# Mutations in a nanobody designed against myelin-oligodendrocyte glycoprotein

The target was the Ig-like V-type domain of myelin-oligodendrocyte glycoprotein from *Callithrix jacchus*.

Target sequence: QFRVIGPSHPIQALVGDAAELPCRISPGKNATGMEVGWYRSPFSRVVHLYRNGKDQDGEQAPEYRGRTELLKDDIGEGKVTLKIRNVRFPDEGGFTCFFRDHSYQEEAAMQLKVE

Starting nanobody, numbered sequentially along the chain: EVQLVESGGGLVQPGGSLRLSCAASGFTINLDTEIHWVRRAPGKGEELVARLAPRLDLTYYADSVKGRFTISADISKNTAYLQMNSLRVEDTAVYYCARGGEGDYYEPGEINADHWGQGTLVTVSS

This is the structural model for those sequences.
């Protein structure tokens, strides 16, 4: 099917700046019809969700509302980047991105360091 | 008091099936509750077998069990389940149910749990 690949090193961001969290599938393919998202543990903290061809606000954790944008320029090749604006110290730590195509899903973990 | 009680283990032949149950008390399994199934084989460390985050129906399975095991939860019964099909001798282990704790994951197979059950033994043998 596919694997999900995130950054190999922690992403650095300054408080108040934006952070960009890239995530892609391999082999690359059009992910426009997939469910794509980022979450933090516990899994109840949805950072951003893309489903049914559009970004979804209803499941997003309150601390991320209004601060996230999914960059989709290359989603047709299975590449997306989550932009988190106005980064805060509580944003530091682990993030997991996932892609789901019907009943098949895979994920990748990544780390954000905030300074 | 938070408790998790596993049941459904036993002796089964290779190729067989078992369904493990994990009854929760002292807390509610809801859309925000992360449930883990972890196993420990004799002489081996802990292995995260499956993880469920109900809100988005997000699951993780160890490569060794993908396609054979299914994690689920029934919120109305406050119980989580692990359906184990096509069992192999290497699946022999004590299986623990655990509630996800606070903290970040840095790798998909990482275990982060704050309460554990006492375990149920699964033996796969001819």
């Amino acid at each position: 099917q596919f694997r999900v690949i995130g950054p190999s090193h922690p992403i650095q961001a300054l408080v108040g700046d934006a952070a960009e969290l890239p995530c892609r599938i391999s082999p690359g393919k059009n992910a426009t019809g997939m469910e794509v998202g980022w979450y933090r543990s516990p899994f109840s903290r949805v950072v951003h969700l893309y489903r049914n061809g559009k970004d979804q606000d209803g499941e997003q954790a309150p601390e991320y509302r209004g601060r996230t944008e999914l960059l989709k320029d290359d989603i047709g090749e299975g590449k997306v980047t989550l932009k988190i604006r106005n980064v805060r110290f509580p944003d530091e730590g682990g993030f997991t991105c996932f892609f789901r195509d019907h009943s098949y899903q895979e994920e990748a973990a990544m780390q954000l360091k905030v300074e | 008091e938070v408790q998790l009680v596993e049941s459904g283990g036993g002796l089964v032949q290779p190729g067989g099936s078992l369904r493990l149950s994990c009854a929760a008390s002292g807390f509610t399994i809801n859309l925000d509750t992360e449930i883990h199934w972890v196993r420990r084989a004799p002489g081996k460390g802990e292995e995260l077998v499956a993880r469920l985050a109900p809100r988005l129906d997000l699951t993780y399975y160890a490569d060794s069990v993908k396609g054979r095991f299914t994690i689920s939860a029934d919120i109305s019964k406050n119980t989580a389940y692990l359906q184990m099909n096509s069992l192999r001798v290497e699946d022999t282990a004590v299986y623990y149910c655990a509630r996800g704790g606070e903290g970040d994951y840095y790798e998909p197979g990482e275990i982060n749990a704050d309460h554990w059950g006492q375990g149920t033994l699964v033996t796969v043998s001819s």

All structures and binding changes were computed rather than measured, and reflect how favorably a structure prediction judged each variant's interface.

## D32Y and E34D

The first mutant altered two acidic residues in the binder's CDR1. D32 had no consistent partner, while E34 lay against target F43. Together, D32Y and E34D were predicted to destabilize the complex. The mutant could not be placed reliably on the target. The shorter aspartate may have reached F43 less well, or the new tyrosine may have crowded the loop.

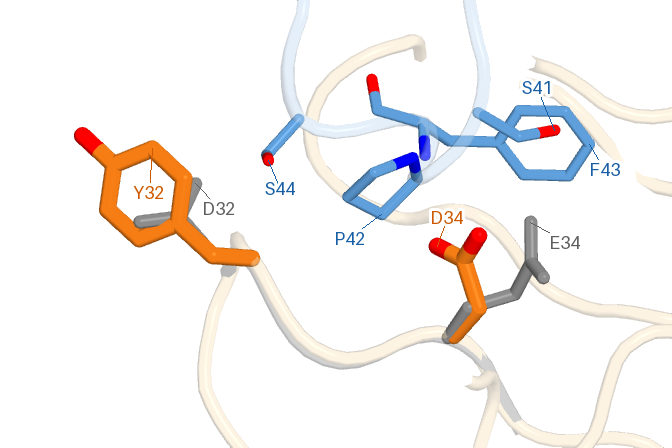
Binder mutations D32Y and E34D overlaid on the reference pose, with old side chains in gray, new ones in orange and target S41, P42, F43 and S44 in blue. Only one of the repeated predictions is pictured each time, with dashes for its possible hydrogen bonds; the text follows the consensus of the predictions, so the two can differ.

## L58S and Y105S

L58S replaced a CDR2 leucine that rested on target Y39 and F98, and Y105S replaced a CDR3 tyrosine that touched target S41. The modelled interaction became weaker, and no dependable binding mode emerged. Serine probably offered too little surface for packing, although either mutation could have been responsible.

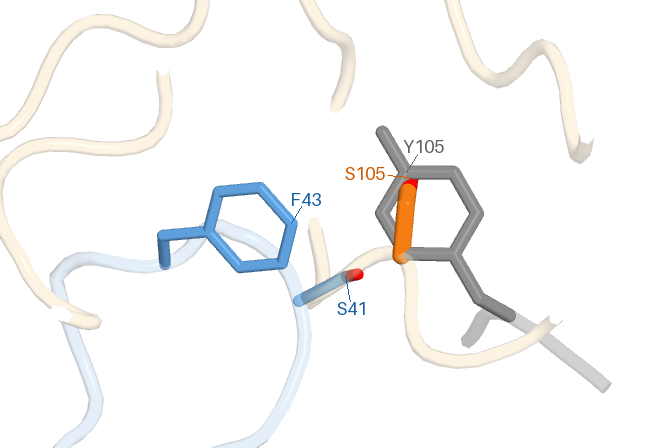
Binder Y105S superimposed on the reference pose beside target S41 and F43.

## P54I

P54I exchanged a CDR2 proline that had no regular contact with the target. The predicted stability of the complex was essentially unchanged, and the mutation was not kept. The isoleucine only grazed target S44, while binder L56 lost contact with target E59. The new side chain apparently buried little surface.

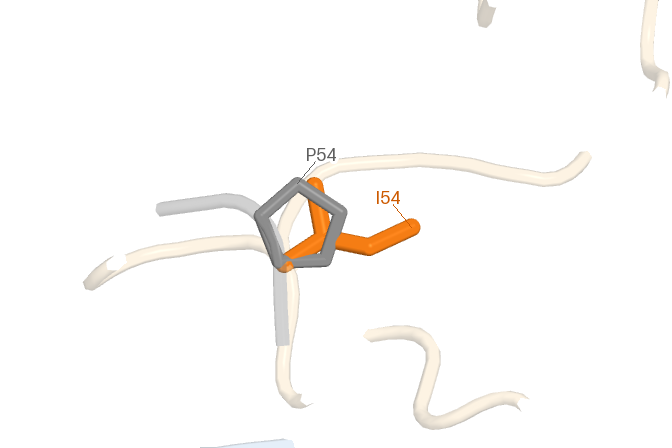
Binder P54I, with no target residue near enough to be drawn.

## A53P and Y106T

A53P changed a CDR2 residue without a steady partner, and Y106T removed a CDR3 ring that leaned on target Q111. The pair weakened the modelled interaction and left the binder's position uncertain. Proline may have distorted the CDR2 backbone, or threonine may have been too short to replace the ring.

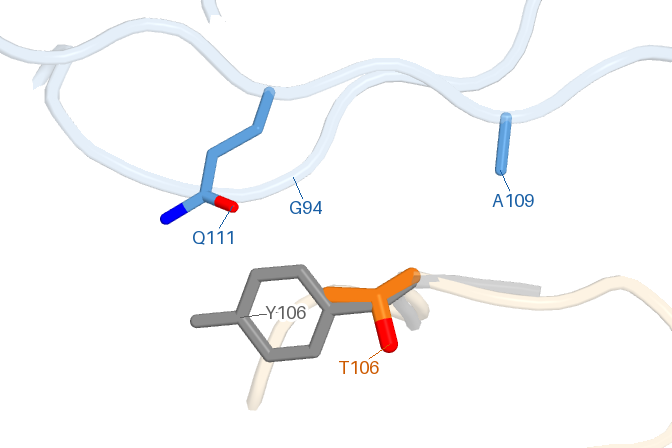
Binder Y106T overlaid on the reference pose near target G94, A109 and Q111.

## E34R and R51F

E34R reversed the charge of the CDR1 residue touching target F43, while R51F replaced the CDR2 arginine that formed a salt bridge with target E107. These mutations were predicted to destabilize the complex. No trustworthy pose was obtained, but phenylalanine cannot form a salt bridge, making loss of that pairing one plausible cause.

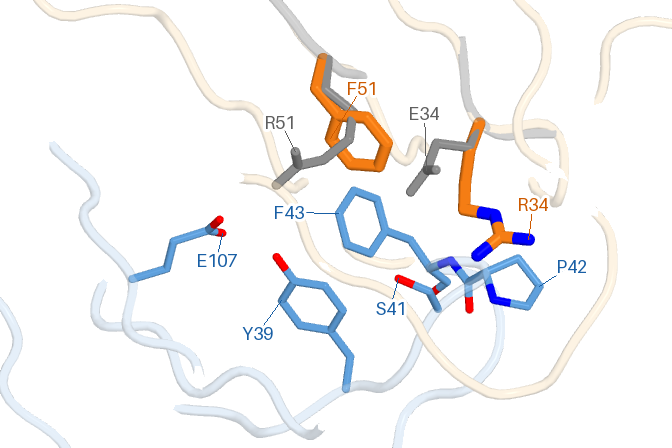
Binder E34R and R51F on the reference pose, with target Y39, S41, P42, F43 and E107.

## E34T and D104S

E34T shortened the binder side chain beside target F43, and D104S removed a CDR3 carboxylate that paired with target R40 and R45. The result was a weaker modelled interaction with no well-defined geometry. Neutral serine probably complemented the two arginines poorly, though its effect could not be separated from that of E34T.

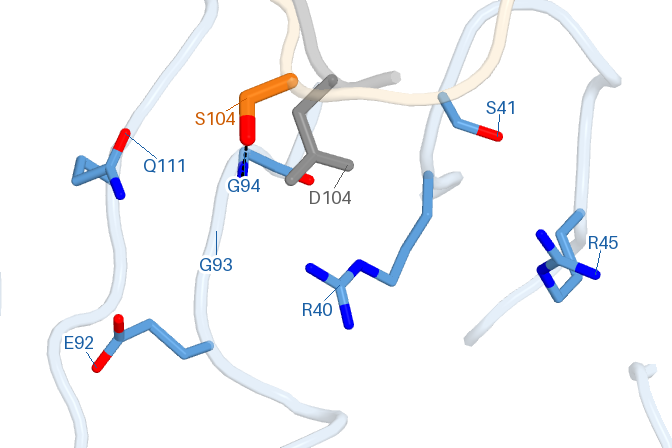
Binder D104S among target residues including R40, R45, E92 and G93.

## L58V and Y105H

L58V trimmed the CDR2 leucine on target Y39 and F98, and Y105H put a smaller ring at the CDR3 position contacting target S41. Predicted stability fell, and the binding mode was unresolved. As with the serines at these positions, reduced reach may have cost packing, even though more of the original chemistry was preserved.

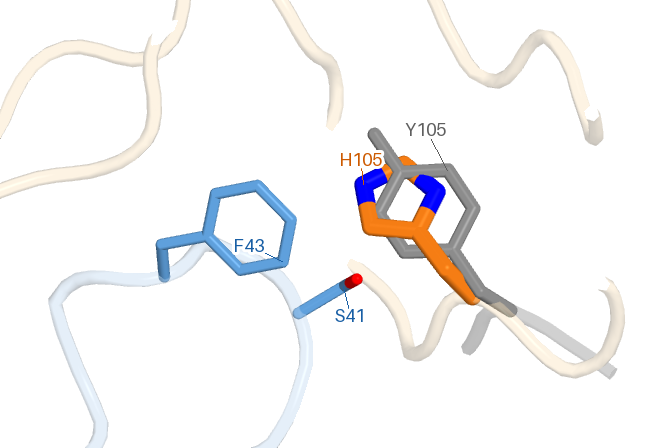
Binder Y105H superimposed on the reference pose next to target S41 and F43.

## A53V and G100E

A53V in CDR2 and G100E in CDR3 enlarged two small residues, neither of which consistently touched the target. The modelled interaction became much stronger, and this mutant replaced the starting design as the reference.

V53 packed against target Y39, and E100 against target S41 and P42. The pose shifted, bringing binder D32, R55 and L56 against target F43, S44 and Y39, respectively. Meanwhile, binder L56 left target V46 and E59, and binder Y105 left target S41. The larger side chains may have filled unused space and reseated the binder, but neither mutation was tested alone.

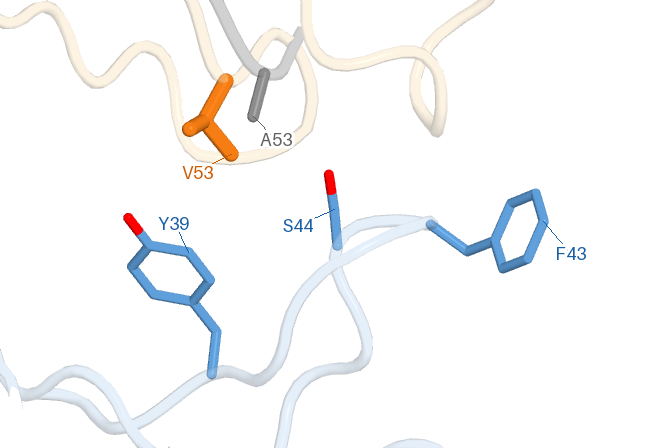
Binder A53V with target Y39, F43 and S44.

## R51N and R55S

R51N and R55S removed two CDR2 arginines. In the new reference, R51 formed a salt bridge with target E107 and hydrogen bonds to target Y39 and S41, while R55 lay against target S44. A large destabilization was predicted, and the mutant had no reliable placement. The short, neutral replacements probably could not span the same distances or balance the charge of target E107.

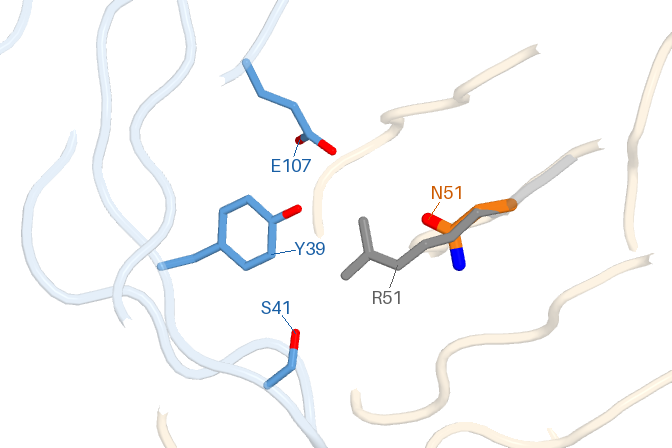
Binder R51N overlaid on the reference pose with target Y39, S41 and E107.

## E102R and P108Y

E102R and P108Y changed CDR3 residues that only brushed target P42 and E107, respectively. The modelled interaction weakened. R102 remained at the fringe of target P42, and Y108 packed against target A109, but binder Y105 lost its contact with target Q111. The added ring may have disturbed Y105, although the charge reversal could also have contributed.

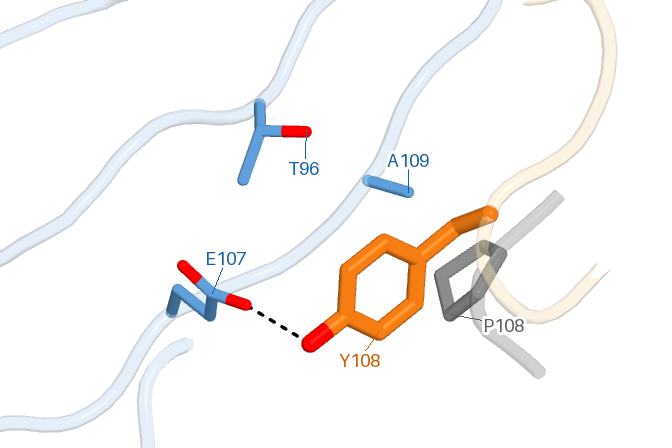
Binder P108Y near target T96, E107 and A109, with the reference binder laid onto the mutant's pose.

## P54I

P54I was next made in the reference carrying V53 and E100, where the CDR2 proline still lacked a steady target contact. This time it was predicted to stabilize the complex, and it was carried forward.

I54 itself found no regular partner. However, binder R55 gained hydrogen bonds to the side chain and backbone of target S44, and the backbone of binder L31 also bonded to that serine. Hydrogen bonds from binder E34 to target S44 and from binder R51 to target Y39 were lost. Removing proline may have let the loop adjust in a way that helped only in the shifted pose.

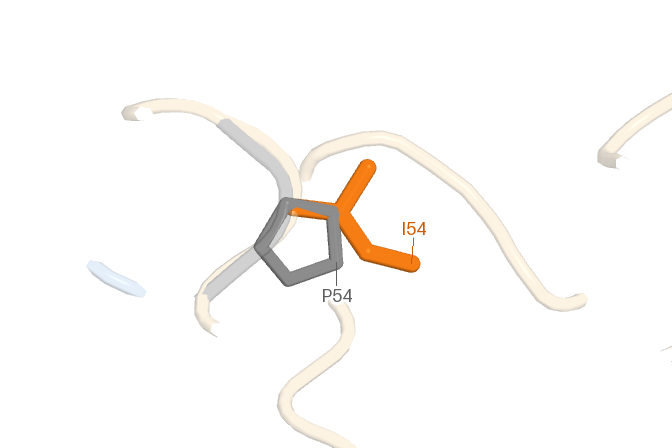
Binder P54I, with no target residue within drawing range.

## G101D and D104S

In CDR3, G101D replaced a glycine that skimmed target P42. D104S replaced an aspartate that lay against target G93 and shared a backbone hydrogen bond with target G94. The modelled interaction was far weaker.

D101 still only skimmed target P42, and S104 had no steady contact. Binder L31 and R55 each lost a hydrogen bond to target S44, and new contacts by binder E34, R51 and E102 did not compensate. D104 may have anchored the loop, consistent with the earlier mutant containing D104S, but replacing a flexible glycine could also have strained it.

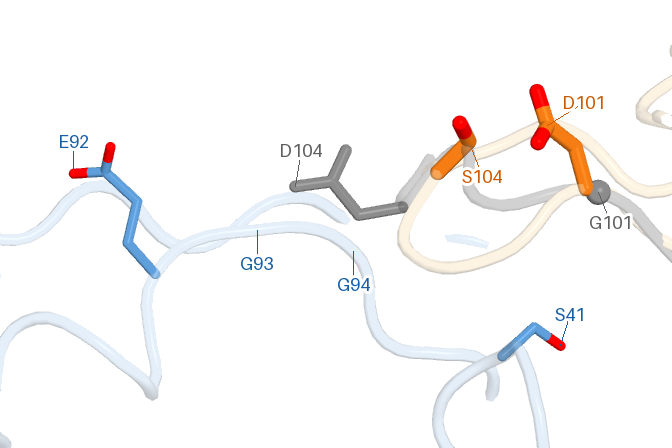
Binder G101D and D104S with target S41, E92, G93 and G94.

## R55K and G103N

R55K exchanged the CDR2 arginine hydrogen-bonded to target S44, and G103N changed a CDR3 glycine lightly touching target S41 and P42. The pair strengthened the modelled interaction, and the mutant became the reference.

K55 stayed against target S44 and hydrogen-bonded to the backbone of target F43 and S44, whereas N103 remained peripheral. Binder E100 gained a hydrogen bond to the target F43 backbone, and binder D104 formed a salt bridge with target R40. Binder L31 and E34 lost hydrogen bonds to target S44. Lysine's compact charged tip may have suited the loop's carbonyls, or asparagine may have helped position CDR3.

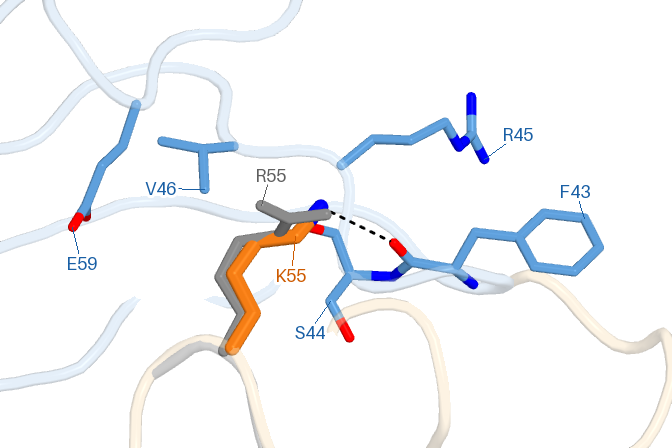
Binder R55K with target F43, S44, R45, V46 and E59.

## V53Y and L58S

V53Y enlarged the CDR2 valine on target Y39, while L58S shrank the leucine covering target Y39 and F98. The mutations were predicted to destabilize the complex severely, and no credible pose remained. Tyrosine may have overfilled a space that suited valine, and serine probably left the target's aromatic patch poorly covered.

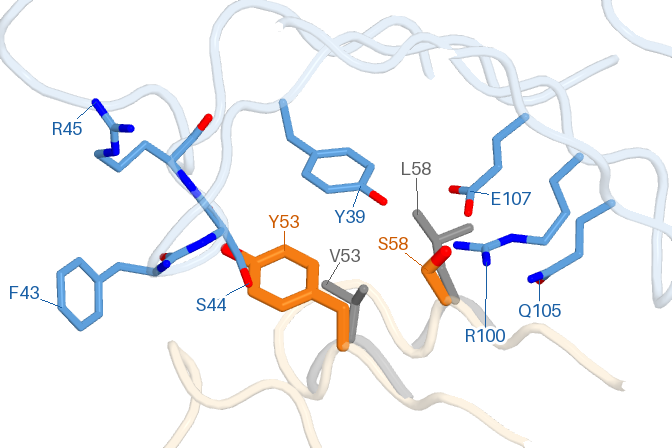
Binder V53Y and L58S on the reference pose, near target residues including Y39, F43 and E107.

## R51E and Y106G

R51E reversed the CDR2 charge paired with target E107, and Y106G removed a CDR3 ring in marginal contact with target S41 and A109. The modelled interaction weakened sharply. The binder's placement was too uncertain to assign contacts, but repulsion between the two glutamates was a likely factor, and glycine may also have loosened CDR3.

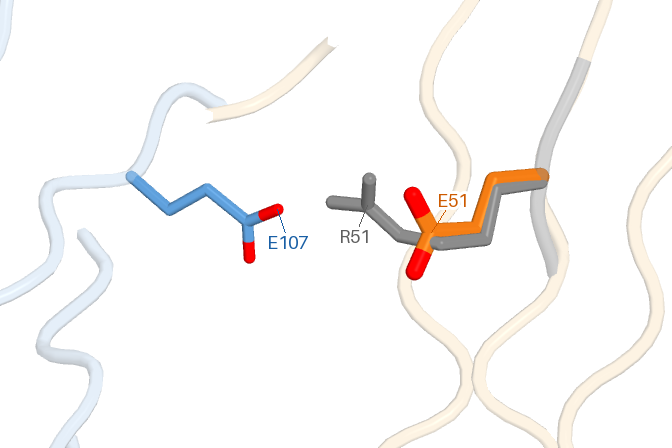
Binder R51E superimposed on the reference pose beside target E107.

## R51Y and V53F

R51Y and V53F put aromatic rings at the CDR2 positions that contacted target E107 and Y39, respectively. Predicted stability dropped steeply, with no settled binding mode. Tyrosine lacked the charge for the salt bridge, and two nearby rings may have been too bulky for this surface.

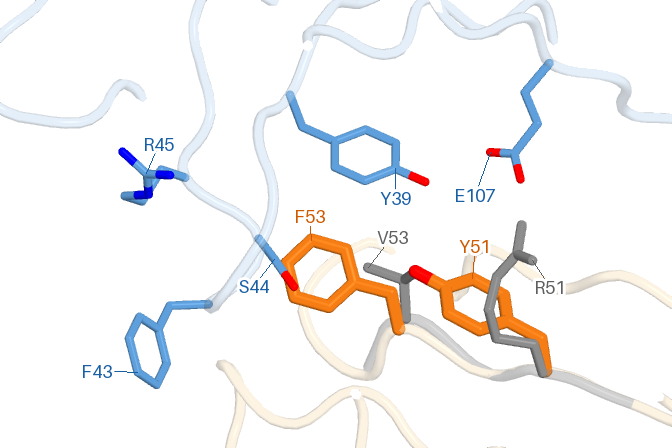
Binder R51Y and V53F overlaid on the reference pose with target Y39, F43, S44, R45 and E107.

## T59N and Y105N

T59N altered a CDR2 residue whose backbone hydrogen-bonded to target Q105. Y105N replaced the CDR3 ring that by then lay across target G94, A109, M110 and Q111. The modelled interaction became much weaker.

N59 kept the backbone bond, but N105 made only glancing contact with target G93, G94 and Q111. Binder E100 lost its hydrogen bonds to target S41 and F43, and binder P108 no longer packed against target E107. The contacts pointed to loss of the ring as the likelier cause, although the mutations were not separated.

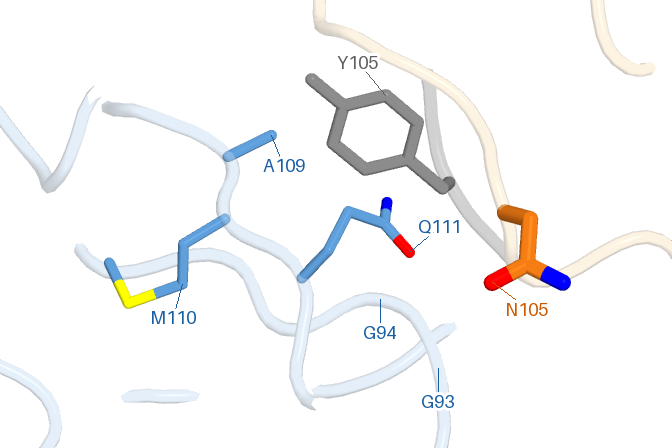
Binder Y105N with target G93, G94, A109, M110 and Q111.

## The resulting design and the target's preferences

The best design carried A53V, P54I, R55K, G100E and G103N, and its modelled interaction was far stronger than that of the starting nanobody.

Final sequence: EVQLVESGGGLVQPGGSLRLSCAASGFTINLDTEIHWVRRAPGKGEELVARLVIKLDLTYYADSVKGRFTISADISKNTAYLQMNSLRVEDTAVYYCAREGENDYYEPGEINADHWGQGTLVTVSS

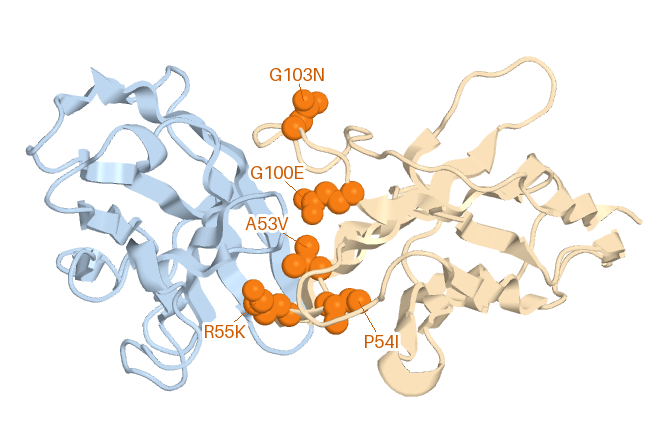
The whole final complex, with the target in pale blue, the binder in pale orange and side chains differing from the start as orange spheres.

The predictions favored aliphatic CDR2 side chains over the target's aromatic patch: valine at binder position 53 against target Y39, and leucines at 56 and 58 against target Y39 and F98. Around these, binder R51 and framework K66 paired with target E107 and E106, while the CDR2 backbone bonded to target R100 and Q105.

The target's S41–S44 loop was best met by binder E100 and K55, with D32 alongside. Isoleucine at binder position 54 helped only once V53 and E100 were present, apparently indirectly. In CDR3, the favored design retained an aspartate at 104 near target R40 and a broad tyrosine ring at 105 across target G94 and A109–Q111.

The predictions disfavored mutants that removed the charge at binder position 51 or 104, shrank L58, Y105 or Y106, replaced E34, or placed proline or an aromatic ring at 53. Each of these changes came with a second mutation, so they are patterns to avoid rather than isolated effects.